Researcher: A binder for this site has to cover oily, aromatic side chains while accommodating the polar and charged groups around them. The target is an HTH cro/C1-type domain-containing protein, possibly just one domain of it.

Target sequence: MAKRPVPKYDFKAFGAAIKAARTGRKESRKKVSDEMFISPRYLANIENKGQHPSLQIFFELMLRYNISVDQFLLDTPAAKDTKRRQLDALLDGMSDTGIRIVTATAKEISEVEKEGE

The starting minibinder, 93 residues long: EEEDEEEDEEDEEEDEALERAQEEENRELQREAEALAEQFGSEAEFLRYLRDELRSKFRLLRRMLREGADDADVQEIKQRIYFLFFAIAYYRQ

Backbone model:
Amino acid sequence: MAKRPVPKYDFKAFGAAIKAARTGRKESRKKVSDEMFISPRYLANIENKGQHPSLQIFFELMLRYNISVDQFLLDTPAAKDTKRRQLDALLDGMSDTGIRIVTATAKEISEVEKEGE
Amino acid sequence: EEEDEEEDEEDEEEDEALERAQEEENRELQREAEALAEQFGSEAEFLRYLRDELRSKFRLLRRMLREGADDADVQEIKQRIYFLFFAIAYYRQ
Repeated sequence: MAKRPVPKYDFKAFGAAIKAARTGRKESRKKVSDEMFISPRYLANIENKGQHPSLQIFFELMLRYNISVDQFLLDTPAAKDTKRRQLDALLDGMSDTGIRIVTATAKEISEVEKEGE
Repeated sequence: EEEDEEEDEEDEEEDEALERAQEEENRELQREAEALAEQFGSEAEFLRYLRDELRSKFRLLRRMLREGADDADVQEIKQRIYFLFFAIAYYRQ
């Protein structure tokens, strides 16, 4: 296993996504921080300075803004492209019957995800 | 816009306490991630495992919340997800 230096946790991508979602919904930092029982400064540190949020605040922000963890933990577009390419290759090799089964499954998953809103 | 750039000095002491507590927790998370990583032959293998686990547990969490699962069970899954998120962030650099 490769050794790593003393860790520095850089959550800037997470913070940027939170800031974009908050400003896009036209919510002030004061409103959001008041509702979450944290200071506006603590929220600003998360958004702008890569502050690693506590477990509770992490989940409250993720759920508030419906943020996908995959989107912010995958630092490279190639990782997303690889998974999509692998799926496309499987689909290309499927019969018409197989496509119908996959489509039905995808529709079911989509319906479940809508209910989770 | 810089409408809310004023610092609130009453909040500074609370913020510093939160930062110290988070640093202690991050050291524990790091030790756990490093111990787990030893079970894998490469960093790429470990990251694949972590990402697959994260997706699985996040789907589980969504289902548990929809179904009204017990708070203690929900908290346990949240702690696992938080660890996985941390470990991925730590190793992807």

Modeller: Every structure and binding verdict here comes from computation, not measurement. Each candidate carries substitutions in the current lead, the best binder so far, and is compared with it.

Researcher: Binder Phe58, in helix 2, has no lasting contact with the target. What does F58W do?

Modeller: It brings a large predicted gain and becomes the current lead. Trp58 rests against target Phe59, Met62, Ser68 and Val69, while binder Arg55 and Leu65 pick up target Leu73 and Leu63, respectively. The larger ring probably reaches a mostly hydrophobic patch that phenylalanine cannot.

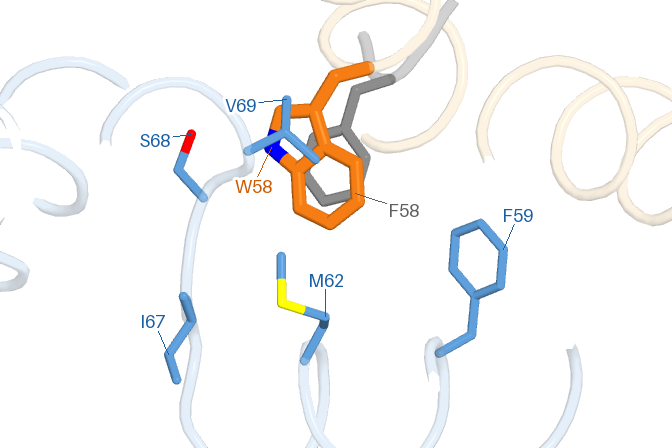
F58W beside target Phe59, Met62, Ser68 and Val69, with the old side chain gray, the new one orange and target residues blue. In every panel, a dashed line is a polar contact in that particular model; the discussion ignores those that don't recur across predictions.

Researcher: And E43D, shortening a helix 2 glutamate that forms a salt bridge with target Arg4?

Modeller: The prediction hardly moves, so Glu43 stays. Aspartate keeps the bridge, suggesting that either length serves.

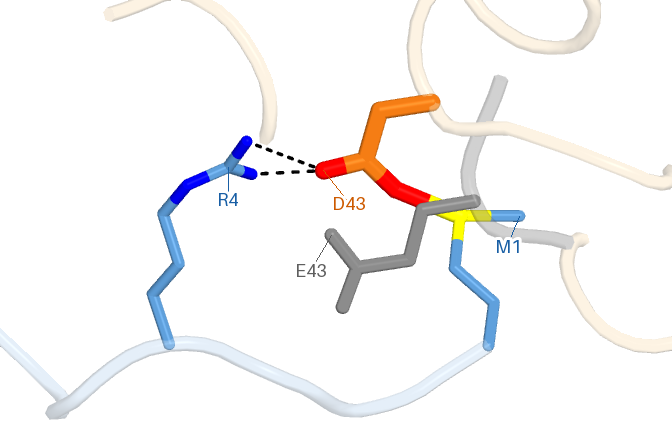
E43D near target Met1 and Arg4.

Researcher: In binder helix 1, Asn26 touches and hydrogen-bonds to target His52. How does N26Y fare?

Modeller: It is computed to be strongly unfavorable and is dropped. Tyr26 lies against target Tyr9 and His52 without the hydrogen bond, and binder Ala89 loses target Phe11. Bulk seems a poor replacement for that compact polar contact.

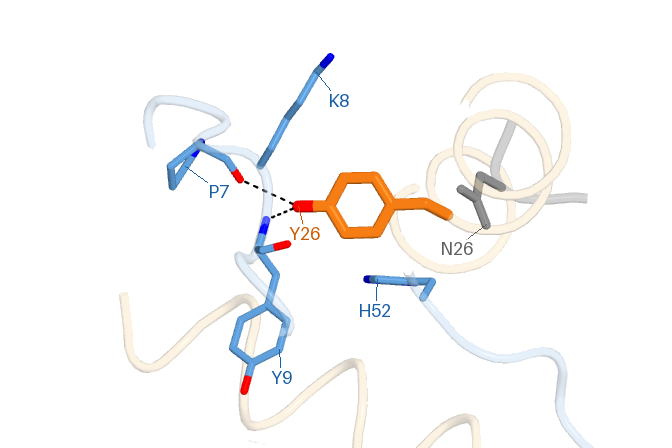
N26Y with target Tyr9 and His52.

Researcher: What about L61I, where the helix 2 leucine leans on target Phe59?

Modeller: That candidate is less likely to bind, by the model, so leucine stays. Isoleucine still meets Phe59, but the binder shifts position. Branching next to the backbone may fit this helical site less well.

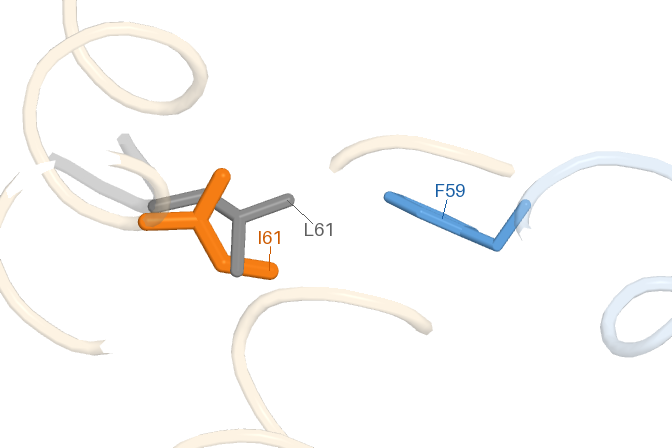
L61I against target Phe59.

Researcher: Binder Tyr82, in helix 3, hydrogen-bonds to the backbone of target Pro53 and contacts target Ser54, Leu55 and Phe58. What follows from Y82H?

Modeller: A large predicted loss, and the lead stands. Histidine keeps those partners and adds target His52 and a bond to the Leu55 backbone. However, the binder moves, its Arg55 losing a salt bridge to target Asp70 and its Gln79 leaving target Leu55. The smaller ring may satisfy its neighbors at the expense of the wider fit.

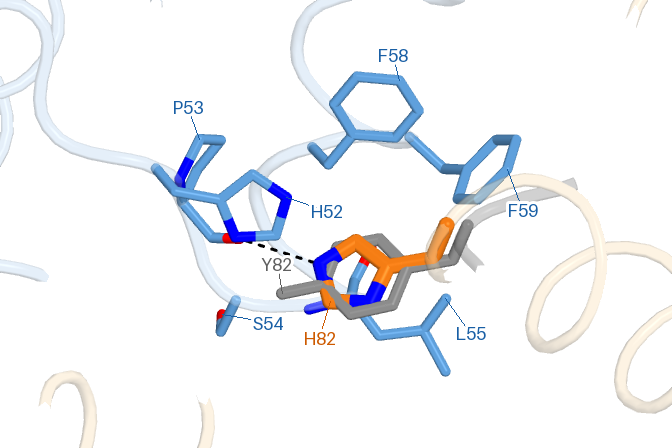
Y82H among target His52, Pro53, Ser54, Leu55 and Phe58.

Researcher: E19R reverses the charge of a helix 1 residue hydrogen-bonded to target Asn45. Does that matter?

Modeller: Predicted binding is about the same, and Glu19 remains. Arginine only grazes target Asn45 and Gln51, so the original bond looks dispensable.

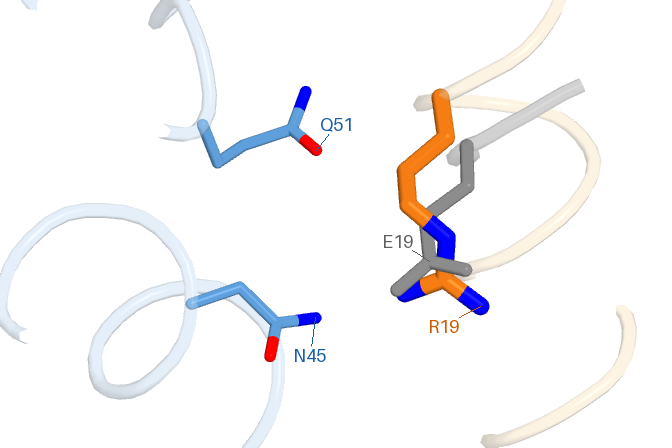
E19R near target Asn45 and Gln51.

Researcher: What if E43R reverses the helix 2 charge paired with target Arg4?

Modeller: It is computed to be neutral and is not kept. Two positive charges now sit close together, while binder Glu12 gains a salt bridge to target Arg41. Either that compensates or the Arg4 pairing contributes little.

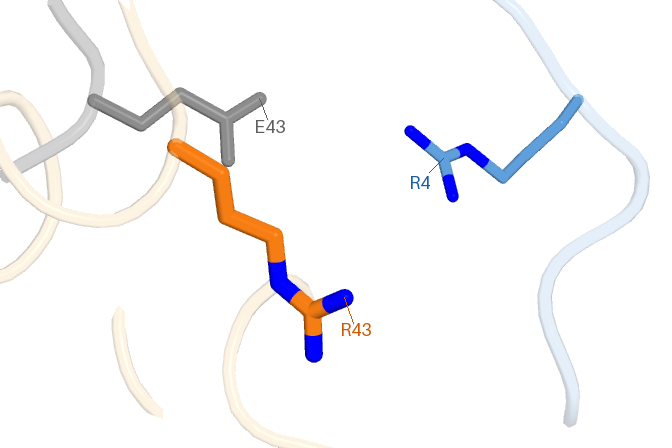
E43R beside target Arg4.

Researcher: Take D4Y, W58S and I88M together. Binder Asp4, in a loop, has no regular partner, Trp58 covers target Phe59, Met62, Ser68 and Val69, and binder Ile88, in helix 3, skims target Leu73.

Modeller: The combination is a predicted loss and is discarded. Tyr4 finds no stable partner, Met88 still skims Leu73, and Ser58 only brushes Val69 in a shifted complex. Losing the tryptophan is the likeliest cause, though this candidate doesn't isolate it.

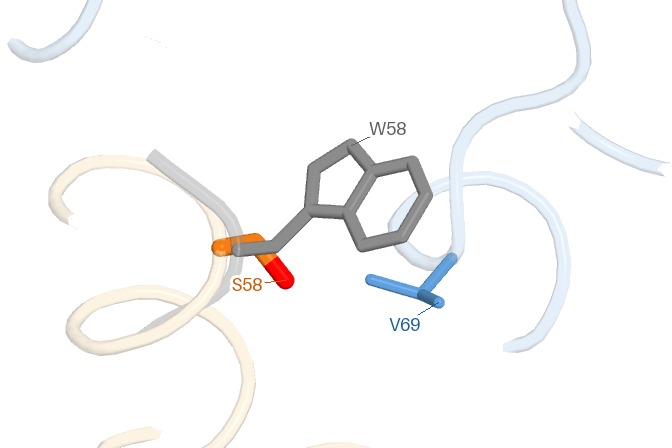
W58S near target Val69, with the old binder laid onto the new pose.

Researcher: How about D11S, L54A and Y82F? Binder Asp11, in helix 1, has no persistent contact. Its Leu54, in helix 2, touches target Val69 and Leu73, and its Tyr82 bonds to the target's Pro53 backbone.

Modeller: Together they are computed to be unfavorable, so none is kept. The binder repositions, with Ser11 scarcely reaching target Ser39 and Ala54 scarcely reaching Leu73. Phe82 preserves the ring packing but cannot make the hydrogen bond. That missing bond, the lost leucine bulk or both could be responsible.

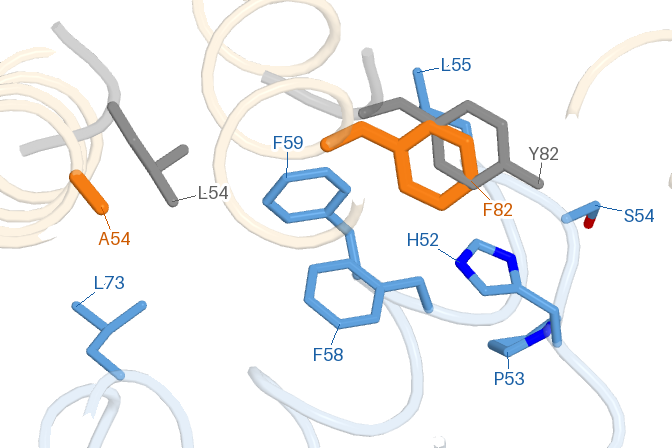
Y82F and L54A with target His52, Pro53, Leu55, Phe58 and Leu73.

Researcher: Binder Ala89, in helix 3, sits against target Phe11. What happens with A89V?

Modeller: It is more likely to bind, by the model, and becomes the current lead, retaining Trp58. Valine keeps the Phe11 contact, and the binder resettles, its Gln22 and Tyr82 gaining contacts with target His52 and its Asn26 with target Tyr9. A little extra bulk plausibly seats the helices better.

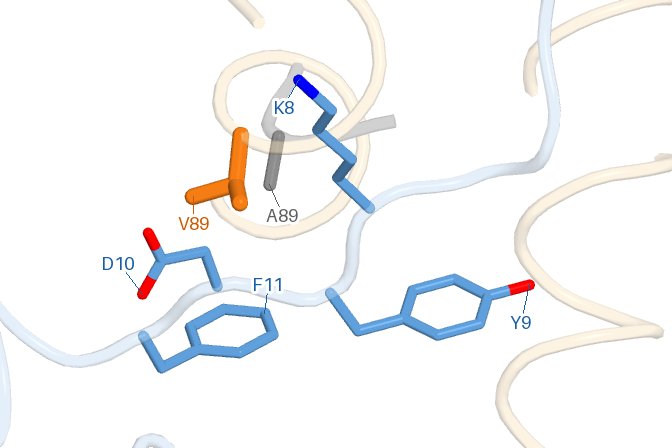
A89V beside target Tyr9 and Phe11.

Researcher: Consider L18R, L61F and Y90V. Binder Leu18, in helix 1, contacts target Tyr42, binder Leu61 meets target Phe59, and binder Tyr90, in helix 3, rests on target Pro7.

Modeller: This is a predicted gain, and all three enter the current lead. Arg18 still lies on Tyr42, Phe61 spans target Phe59 and Leu63, and Val90 lightly touches target Tyr9. Binder Lys78 also reaches target Leu55. Broader hydrophobic coverage may help, but no single substitution can take the credit.

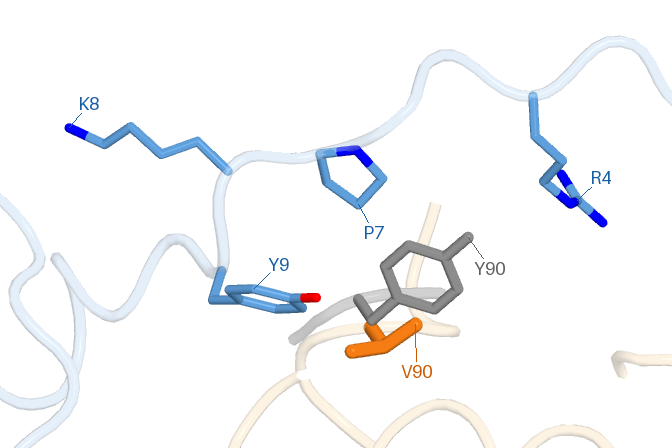
Y90V near target Pro7 and Tyr9.

Researcher: In binder helix 2, Arg51 contacts target Leu73 and Thr76 and forms a salt bridge with target Asp75. What does R51K change?

Modeller: Little in predicted binding, so arginine stays. Lysine holds only Leu73, which binder Leu54 now contacts too. The salt bridge appears inessential.

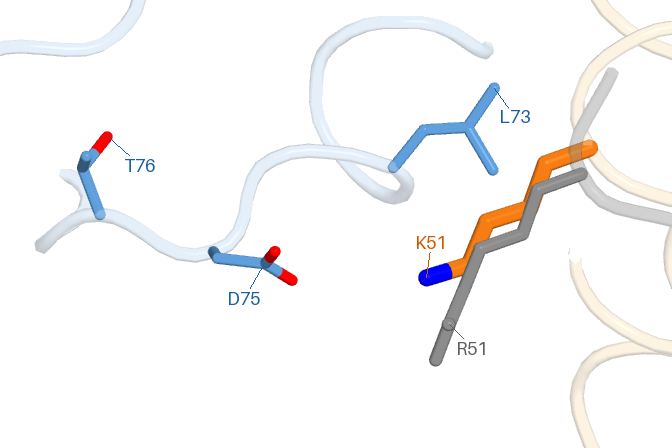
R51K with target Leu73, Asp75 and Thr76.

Researcher: And V89L, enlarging the helix 3 residue on target Phe11?

Modeller: Binding becomes less likely, by the model, and valine is retained. Leucine still touches Phe11, but the binder shifts, its Phe86 leaving that ring and its Tyr82 losing a bond to the target's Leu55 backbone. With valine ahead of both alanine and leucine, the space seems to suit an intermediate size.

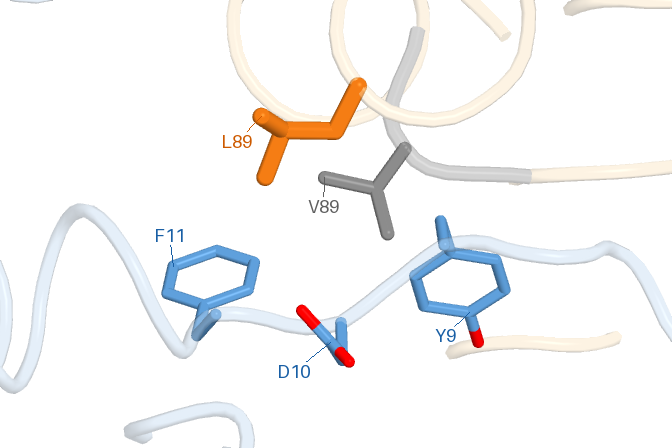
V89L beside target Tyr9, Asp10 and Phe11.

Researcher: Binder Lys78, in helix 3, lies across target Leu55 and Phe59. How does K78Q compare?

Modeller: There is no clear predicted gain or loss, and the lead is unchanged. Glutamine keeps only Phe59, suggesting that neither the charge nor this Leu55 contact is critical.

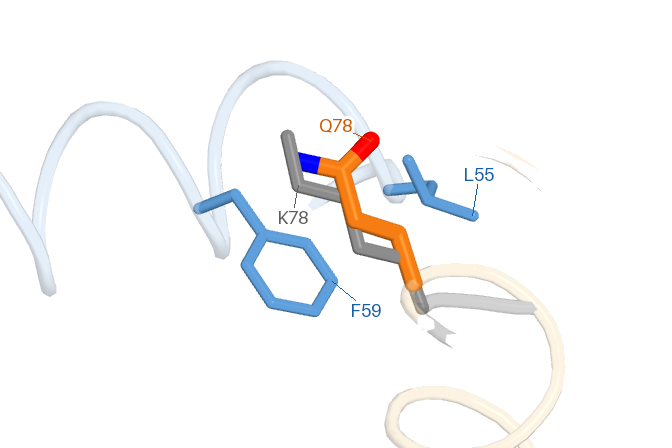
K78Q against target Leu55 and Phe59.

Researcher: Suppose E28R, K78E and Q79K come together. Binder Glu28, in helix 1, lacks a consistent partner. In helix 3, Lys78 and Gln79 both touch target Leu55, and Lys78 also meets target Phe59.

Modeller: The set is computed to be about neutral and is left aside. Arg28 stays unengaged, Glu78 contacts Phe59 and Lys79 contacts Leu55. These contacts probably rely on the side chains' carbon stems more than their tips.

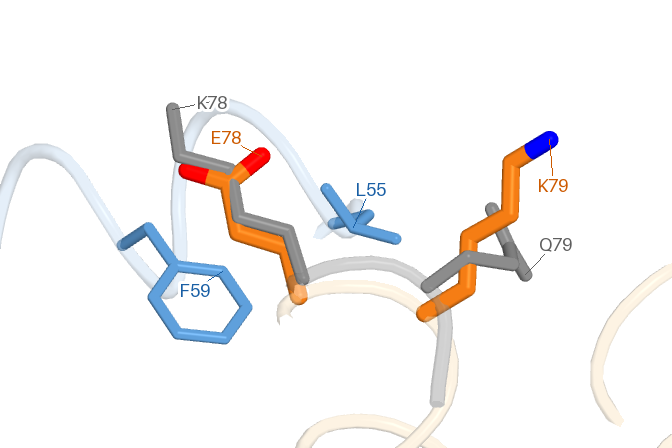
K78E and Q79K with target Leu55 and Phe59.

Researcher: Binder Gln30, in helix 1, touches and hydrogen-bonds to target Tyr9. What about Q30L?

Modeller: It is about as likely to bind, by the model, so glutamine stays. Leucine hardly reaches Tyr9, while binder Arg62 gains a hydrogen bond to target Asn66. The original bond may be minor, or its loss offset.

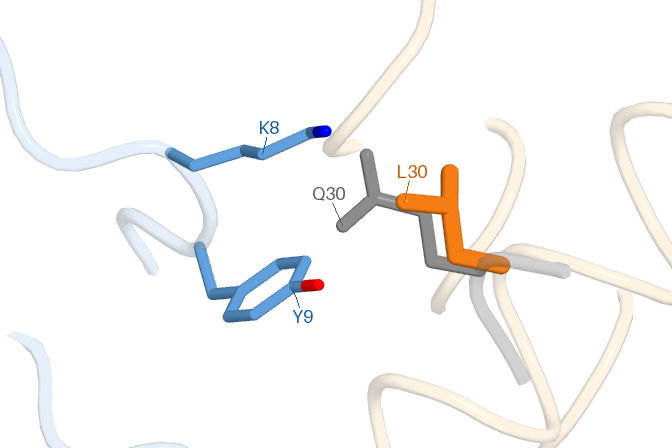
Q30L near target Lys8 and Tyr9.

Researcher: And Q30Y, putting a ring in place of that same partner of target Tyr9?

Modeller: The prediction is again level, and the lead holds. The new ring settles on target Pro7 instead, perhaps exchanging one modest contact for another.

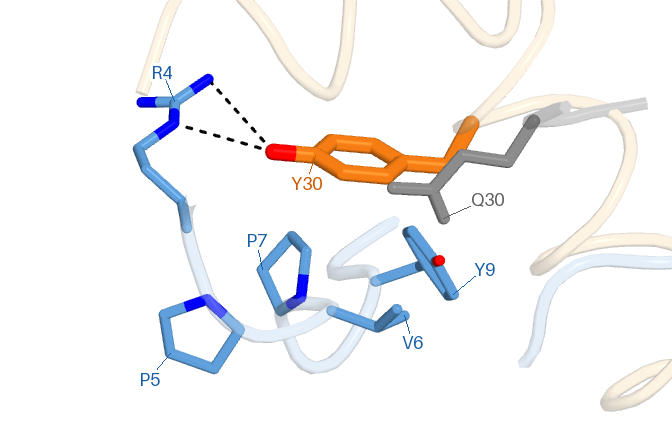
Q30Y near target Pro7 and Tyr9.

Researcher: Which design is best overall?

Modeller: The one carrying L18R, F58W, L61F, A89V and Y90V, a large predicted gain over the start with a confidently modelled interface.

Its sequence: EEEDEEEDEEDEEEDEARERAQEEENRELQREAEALAEQFGSEAEFLRYLRDELRSKWRLFRRMLREGADDADVQEIKQRIYFLFFAIVVYRQ

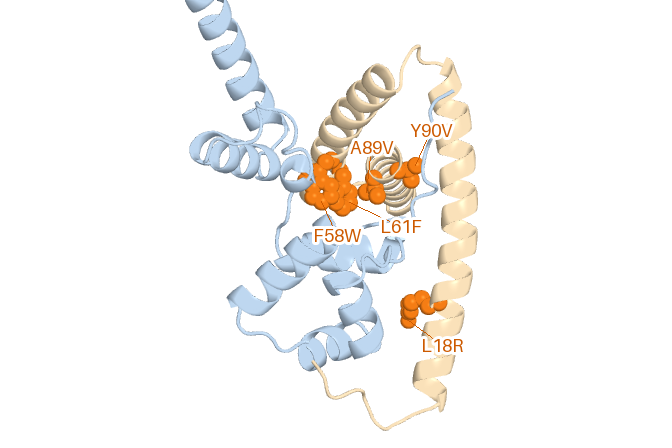
The final complex, with the target pale blue, the binder pale orange and side chains that differ from the start as orange spheres.

Researcher: So what does this target want from a binder?

Modeller: The predictions favor an aromatic core with a few well-placed hydrogen bonds. On the binder, that means tryptophan at 58 over the patch around target Met62, tyrosine at 82 reaching the target backbone, compact polar asparagine at 26 beside target His52, and valine at 89 on target Phe11. Binder Phe85 and Phe86 cover further target rings, though neither is varied here. Phenylalanine at 61 is supported only alongside binder Arg18 and Val90.

Binder positions 19, 28, 30, 43, 51, 78 and 79 tolerate the substitutions tried, including several charge reversals. The predictions disfavor tyrosine at 26, isoleucine at 61, histidine at 82 and leucine at 89, as well as combinations that strip away the ring at 58, or the bulk at 54 together with the hydroxyl at 82.